Engineer: The target is a bacterial four helix bundle protein.

Target sequence: MTHPFLLTLTRKTVVSTHELLAHLPRAAGGDLKNQLQRASSSVALNLAEASGRHGRDRRRFLDFAMGSARETREGLALLAELGSLDEAQVRALDRQWDRVCAVLYRVMRG

Starting nanobody: QVQLQESGGGLVQPGGSLRLSCAASGRTDSIALMSWFRQAPGKEREFVAVAIWGGVSTFYADSVQGRFTVSRDDAKNTVYLQMNSLKPEDTAVYYCAITDRRSAGLLPKYWGQGTQVTVSA

Structure prediction before any mutation:
């Protein structure tokens, strides 16, 4: 059973990530921009897959969601280090991702 | 080529509210982000909030999350910062900043002159 708060928080965070990256010039982000938009969407899509499953299969899709969330967080941090995104703004968005990961972790344990 | 005008600052008691405005004029067709930053005496300027242009997303510094709300009026090229449950720690000059998508990255480029917010008993 997928946590309703997790689904809502994840969708909001994915939209924020997509909207921020949509403004990033191609020269500043290259393929990483598209990769992170896809990775962030994969979190929500894997949560949707998990909601229709049980046992080990459900756990597998939750693991995929966690992996995609970590990939997104690392990529945003890299863009900030490269000077393509503002570090403070990335840190604020990362806090939303941190909340997603924390709730997801609790769902995976329960 | 973008000019920013902040307004709405003032003196308020703890627990009170203020609403800041930031109006952009000039070449506003390439705005990507409009952000609020603040600087208290003797401290570095810190991020407060951002509105992402062309969408619905906003996000905030941890210190103001749940108390401050940023919104925008696209027709007026204006962003607002609604500040509720104000604390003495919120005392600072508040700056509006624009990130322009024509630059090499999404970094704040144009800054307003600032508006003073003072929260004291």
């Amino acid at each position: 059973m997928t946590h309703p708060f997790l689904l809502t928080l994840t969708r909001k965070t994915v939209v924020s990530t997509h909207e921020l990256l949509a403004h990033l010039p191609r020269a500043a982000g290259g393929d990483l921009k598209n990769q992170l938009q896809r990775a962030s969407s994969s979190v929500a899509l894997n949560l949707a897959e998990a909601s229709g499953r049980h046992g080990r299969d459900r756990r597998r899709f939750l693991d995929f969601a966690m992996g995609s969330a970590r990939e997104t967080r690392e990529g945003l941090a890299l863009l900030a280090e490269l000077g393509s995104l503002d570090e403070a703004q990335v840190r604020a968005l990362d806090r939303q991702w941190d909340r997603v990961c924390a709730v997801l972790y609790r769902v995976m344990r329960g | 080529q973008v000019q920013l005008q902040e307004s709405g600052g003032g003196l308020v008691q703890p627990g009170g509210s203020l609403r800041l405005s930031c109006a952009a004029s000039g070449r506003t067709d390439s705005i990507a982000l409009m952000s609020w930053f603040r600087q208290a005496p003797g401290k570095e300027r810190e991020f407060v909030a951002v509105a992402i242009w062309g969408g619905v997303s906003t996000f905030y510094a941890d210190s103001v999350q749940g108390r401050f709300t940023v919104s925008r009026d696209d027709a007026k090229n204006t962003v607002y910062l609604q500040m509720n449950s104000l604390k003495p720690e919120d005392t600072a000059v508040y700056y509006c900043a624009i990130t322009d998508r024509r630059s090499a990255g999404l970094l704040p480029k144009y800054w307003g002159q600032g508006t003073q917010v003072t929260v004291s008993a």

Analyst: All structures and changes in binding here are predictions, not measurements.

Engineer: Numbering each chain sequentially, what do the binder swaps F59W in CDR2 and L107E in CDR3 do?

Analyst: They are predicted to be strongly deleterious. Binder Phe59 rests against target Gln89, Ala92 and Leu93, and binder Leu107 against target Leu85 and Asp86. The variant cannot be placed reliably. Tryptophan may be too bulky, or glutamate may repel Asp86.

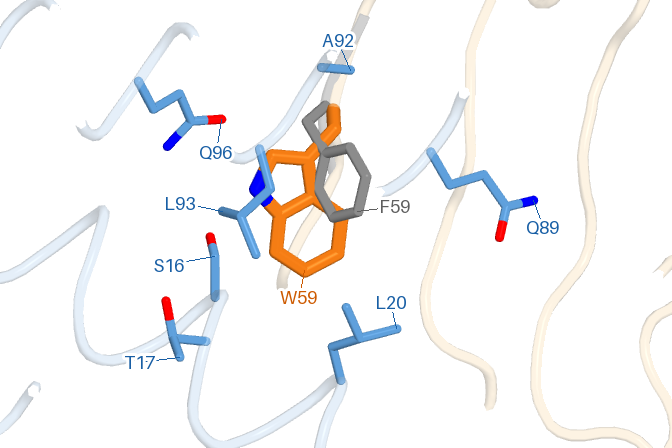
F59W overlaid on the earlier pose near target Gln89, Ala92 and Leu93, with the old side chain gray, the new one orange and target residues blue. Only one of the repeated predictions is pictured each time, with dashes for its possible hydrogen bonds; only those that persist from model to model count as bonds in the text.

Engineer: What about L33T in CDR1 with G105R in CDR3?

Analyst: That pair is computed to be roughly neutral, so the start remains the running best. Binder Leu33 meets target Leu20, whereas Thr33 contacts and hydrogen-bonds to target Gln89. Binder Gly105 only grazes the target, while Arg105 lies against its Gly83 and Ser84. Binder Val50 and Phe59 also gain contacts with target Gln89 and Ser16, respectively. These gains may merely offset the lost hydrophobic contact.

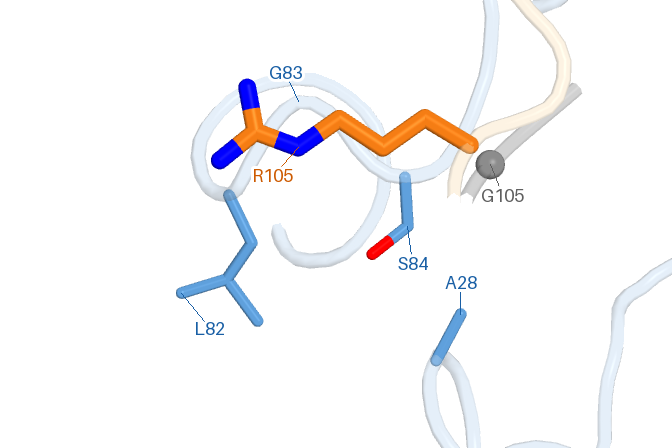
G105R beside target Gly83 and Ser84.

Engineer: How does F59Y fare with S103Y in CDR3?

Analyst: It scores far below the running best, with no dependable binding geometry. Tyrosine adds a hydroxyl to a binder ring beside the target's nonpolar Ala92 and Leu93, and adds bulk where binder Ser103 brushes target Pro25. Either could be responsible.

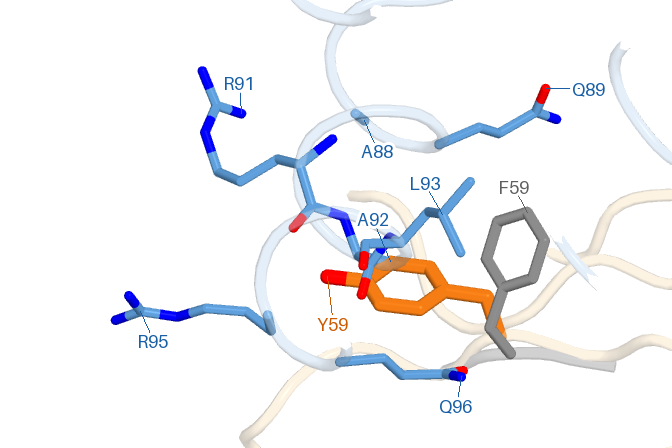
F59Y overlaid on the earlier pose near target Gln89, Ala92 and Leu93.

Engineer: And L33G with A104I in CDR3?

Analyst: The modelled interface deteriorates sharply, leaving the binder's position uncertain. Glycine removes the side chain that covers target Leu20. Isoleucine puts a branched group where binder Ala104 skims target Pro25 and Ala28. Lost packing and a crowded loop are both plausible causes.

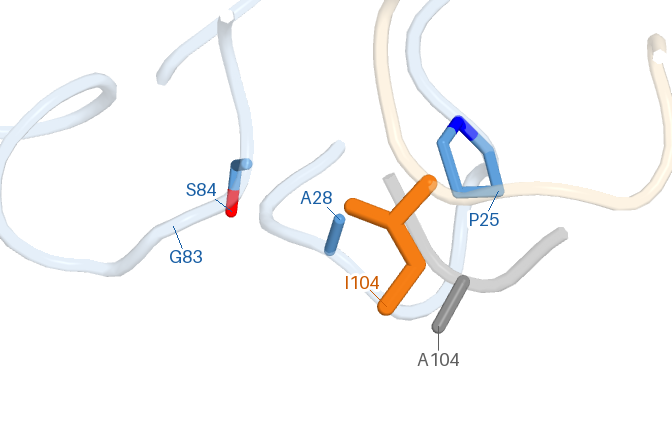
A104I near target Pro25 and Ala28.

Engineer: What happens with W53Q in CDR2 and L107R?

Analyst: The variant is computed to be highly unfavorable, and its contacts cannot be assigned. Binder Trp53 hydrogen-bonds to target His23 through its backbone, which glutamine could also do, although the ring may help shape the loop. Arginine might be expected to pair with target Asp86, but it replaces a leucine that also lies against target Leu85.

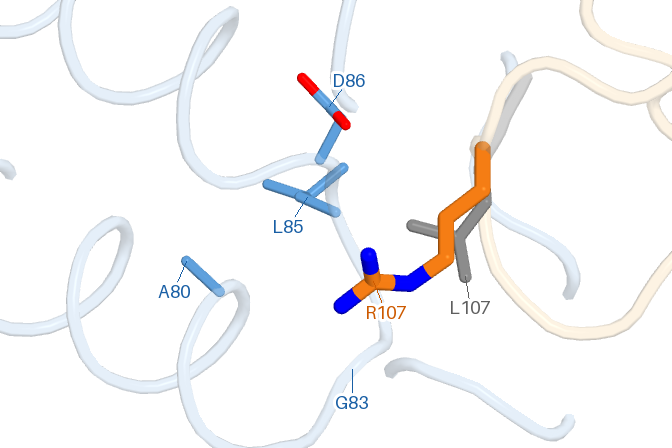
L107R near target Leu85 and Asp86.

Engineer: Suppose the CDR2 swaps T58S and F59Y go together.

Analyst: They score far below the running best, and no trustworthy complex emerges. Binder Thr58 has only a glancing contact with target Gln96, and serine removes just a methyl group. That raises suspicion of the tyrosine hydroxyl, which is costly to bury without a partner, though its effect is not isolated.

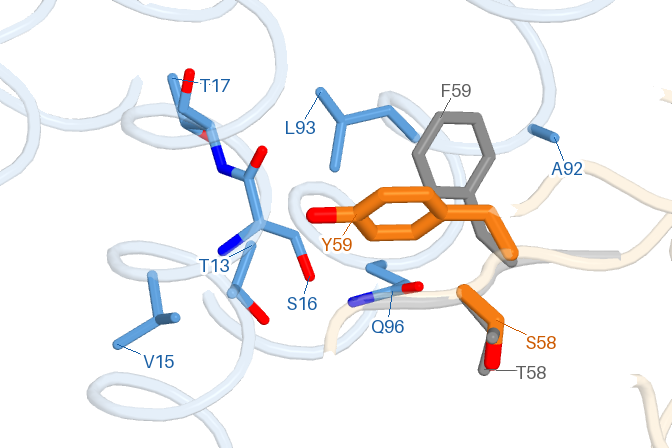
F59Y and T58S overlaid on the earlier pose near target Ser16, Leu93 and Gln96.

Engineer: What comes of I31L in CDR1 and L106P in CDR3?

Analyst: The prediction is strongly deleterious. Binder Ile31 hardly reaches target His23, but binder Leu106 nestles among target Leu20, His23, Leu24, Pro25 and Leu85, and its backbone hydrogen-bonds to that of target Ser84. The variant has no clear placement. Proline has less reach, restricts the backbone and lacks an amide hydrogen, making it the likelier cause.

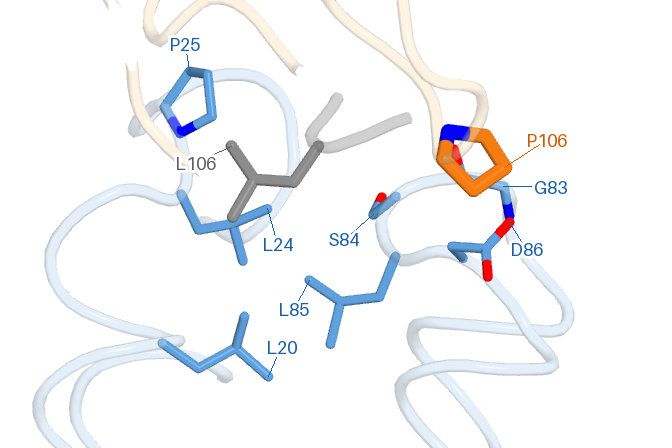
L106P overlaid on the earlier pose among target Leu20, Leu24, Pro25, Ser84 and Leu85.

Engineer: How about L33F with S103A?

Analyst: The modelled interface deteriorates greatly, and no reliable arrangement remains. A rigid phenyl ring may not fit where binder Leu33 meets target Leu20. Binder Ser103 makes little target contact, but losing its hydroxyl could still affect the loop.

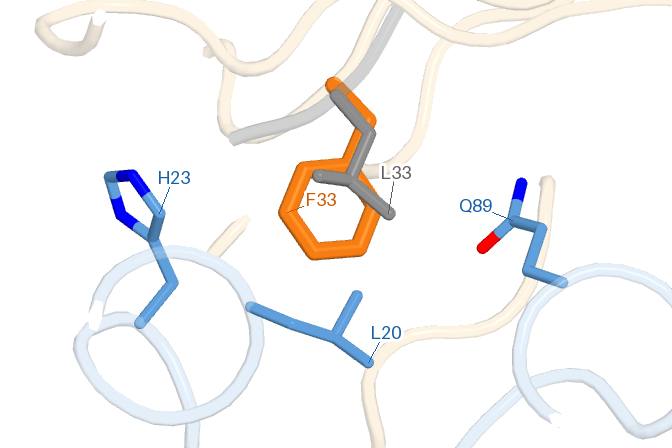
L33F near target Leu20, His23 and Gln89.

Engineer: And V56N in CDR2 with L107V?

Analyst: This variant scores far below the running best and cannot be positioned with confidence. Valine keeps binder position 107 hydrophobic but may fall short of target Leu85 and Asp86. Binder Val56 hydrogen-bonds to target Glu19 through its backbone, which asparagine could disturb by favoring another loop shape.

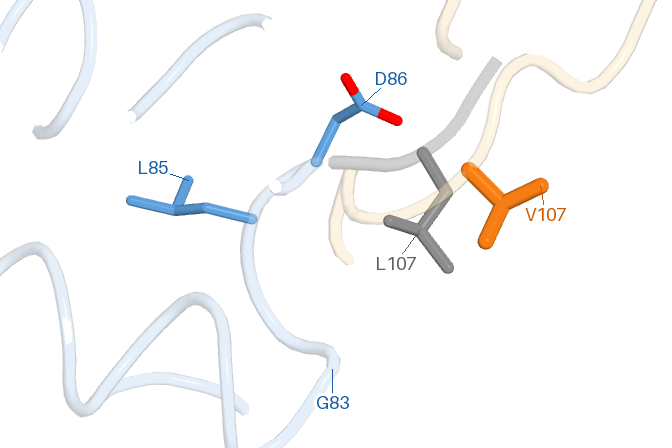
L107V overlaid on the earlier pose beside target Leu85 and Asp86.

Engineer: What do the CDR3 swaps S103G and A104P do?

Analyst: They are predicted to be beneficial, and both carry forward into a new running best. Binder Gly103 brushes target Pro25 as serine does, and binder Pro104 keeps only alanine's light touch on target Ala28. The gain in contact is elsewhere, as binder Arg101 now leans against target His23 and hydrogen-bonds to it. Flexible glycine beside constrained proline may favor a turn that positions the loop better, though neither swap can be credited alone.

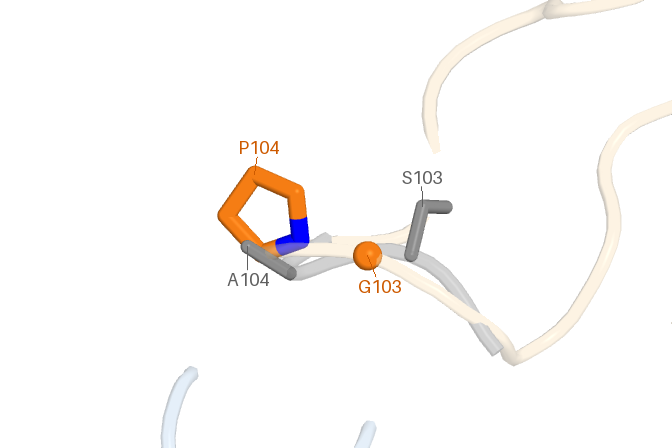
A104P and S103G, with no target residue close enough to be drawn.

Engineer: From there, what about I52V in CDR2 and P108W in CDR3?

Analyst: The pair is computed to be very unfavorable, with no credible placement. Binder Ile52 sits against target Glu19 and Leu20, and binder Pro108 against target Asp86. Valine could leave a gap on the helix, while tryptophan adds bulk and removes proline's backbone constraint.

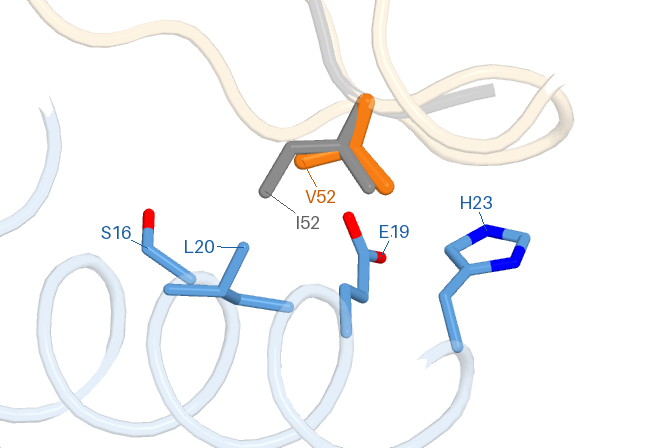
I52V overlaid on the earlier pose near target Glu19 and Leu20.

Engineer: How does F59Y do alongside G103I?

Analyst: It scores far below the running best, and the binding geometry is unresolved. Binder Gly103 scarcely meets target Pro25, but isoleucine could resist a turn that glycine allows. Tyrosine at binder position 59 now accompanies a steep decline with three different partners, suggesting that the surface around target Leu93 prefers a plain phenyl ring.

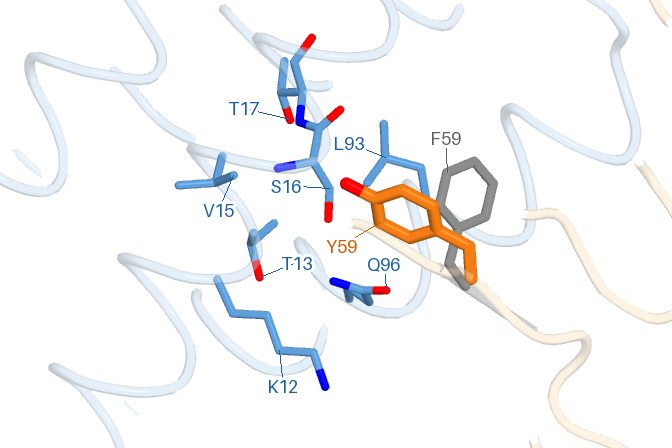
F59Y overlaid on the earlier pose near target Ser16, Leu93 and Gln96.

Engineer: What is the result of G105R with L107G?

Analyst: The modelled interface deteriorates. In place of glycine's faint contacts, binder Arg105 presses against target Ser84 and forms a salt bridge with target Asp86, whose backbone gains a hydrogen bond to that of binder Leu106. But binder Gly107 gives up leucine's contact with target Leu85 and only grazes Asp86. Binder Arg101 also loses its hydrogen bond to target His23, and Leu106 its contact with target Pro25. The new polar interactions apparently cannot repay these losses.

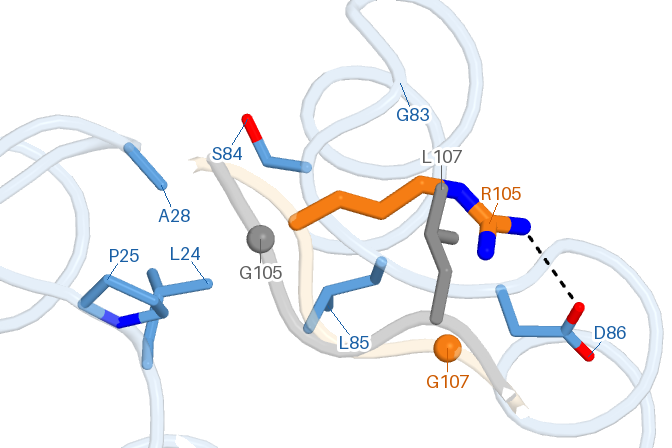
G105R and L107G beside target Ser84, Leu85 and Asp86.

Engineer: And T99S with G105N, both in CDR3?

Analyst: That variant scores above the running best and replaces it. Binder Asn105 settles against target Ser84, which glycine only skims. Binder Thr99 lightly touches target Gln89, whereas Ser99 has no persistent target contact, and binder Arg101 stops leaning against target His23. Asparagine may fill space beside the target loop while Leu107 stays in place, but serine could also contribute indirectly.

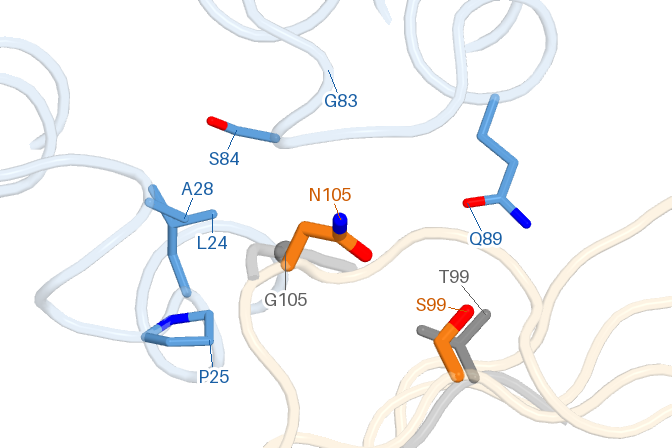
G105N and T99S with target Pro25, Ser84 and Gln89.

Engineer: What follows from S30G in CDR1 and R101S in CDR3?

Analyst: They are predicted to be about neutral and are not kept. Binder position 30 has no lasting target contact either way. Binder Arg101 by now only brushes target His23 and Pro25, as does Ser101, so the arginine appears dispensable here. Binder Leu107 gains a contact with target Gly83, without evident benefit.

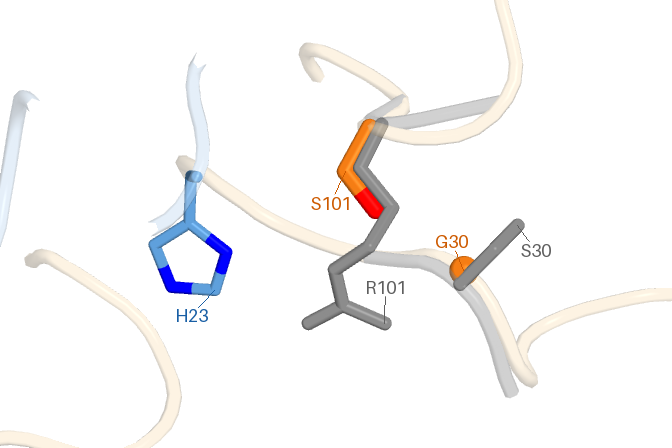
R101S and S30G with target His23.

Engineer: What about L33G with F59H?

Analyst: The combination is computed to be strongly unfavorable, leaving no dependable complex. In the running best, binder Leu33 meets target Leu20 and binder Phe59 meets target Leu93. Removing one side chain and making the other smaller and more polar probably costs hydrophobic packing, though their shares are unknown.

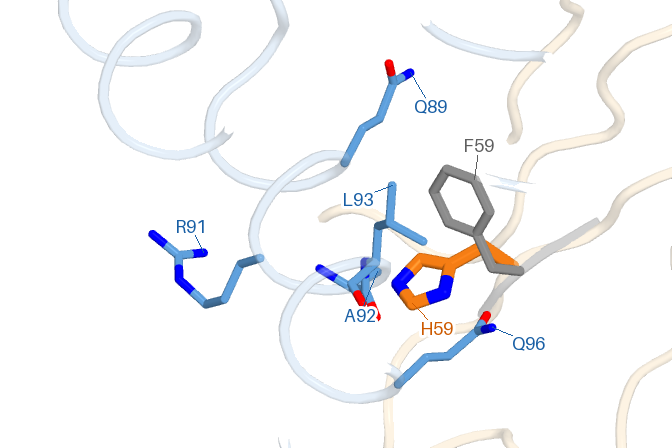
F59H overlaid on the earlier pose near target Gln89, Ala92 and Leu93.

Engineer: Which design is best overall?

Analyst: The one carrying T99S, S103G, A104P and G105N. It scores far above the start, and its interface is predicted with confidence.

Its sequence is: QVQLQESGGGLVQPGGSLRLSCAASGRTDSIALMSWFRQAPGKEREFVAVAIWGGVSTFYADSVQGRFTVSRDDAKNTVYLQMNSLKPEDTAVYYCAISDRRGPNLLPKYWGQGTQVTVSA

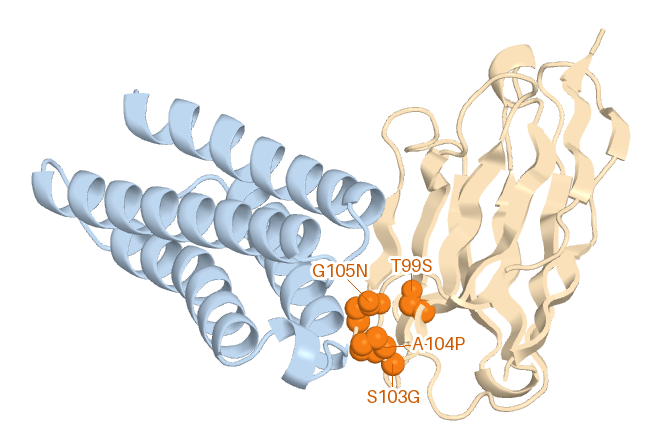
The final complex, with the target pale blue, the binder pale orange and side chains that differ from the start as orange spheres.

Engineer: So what does this target want from a binder?

Analyst: The predictions favor closely fitted hydrophobic side chains: binder Leu33 and Ile52 on target Leu20, binder Phe59 on target Leu93, and binder Leu106 among target His23, Leu24, Pro25 and Leu85. Binder Leu107 and Pro108 cover the target loop at Leu85 and Asp86, while the binder's framework Phe47 meets target Ala88 and Gln89.

Polar contacts accompany that packing. Binder Ser57 hydrogen-bonds to target Ser16 and Glu19, binder Ser35 to target Gln89, and binder Asp62 forms a salt bridge with target Arg95, though no swap tests these or Phe47. The backbones of binder Trp53, Val56 and Leu106 bond to target His23, Glu19 and Ser84, respectively.

The predicted gains come from CDR3 positions that start with little contact: Gly103 with Pro104, and Ser99 with Asn105. Because the swaps come in pairs, individual preferences are inferences. Still, the predictions argue against replacing Phe59 with a larger or more polar ring, putting glycine or phenylalanine at 33, where threonine seems tolerated, placing proline at 106, or giving up Leu107, even when a salt bridge forms nearby.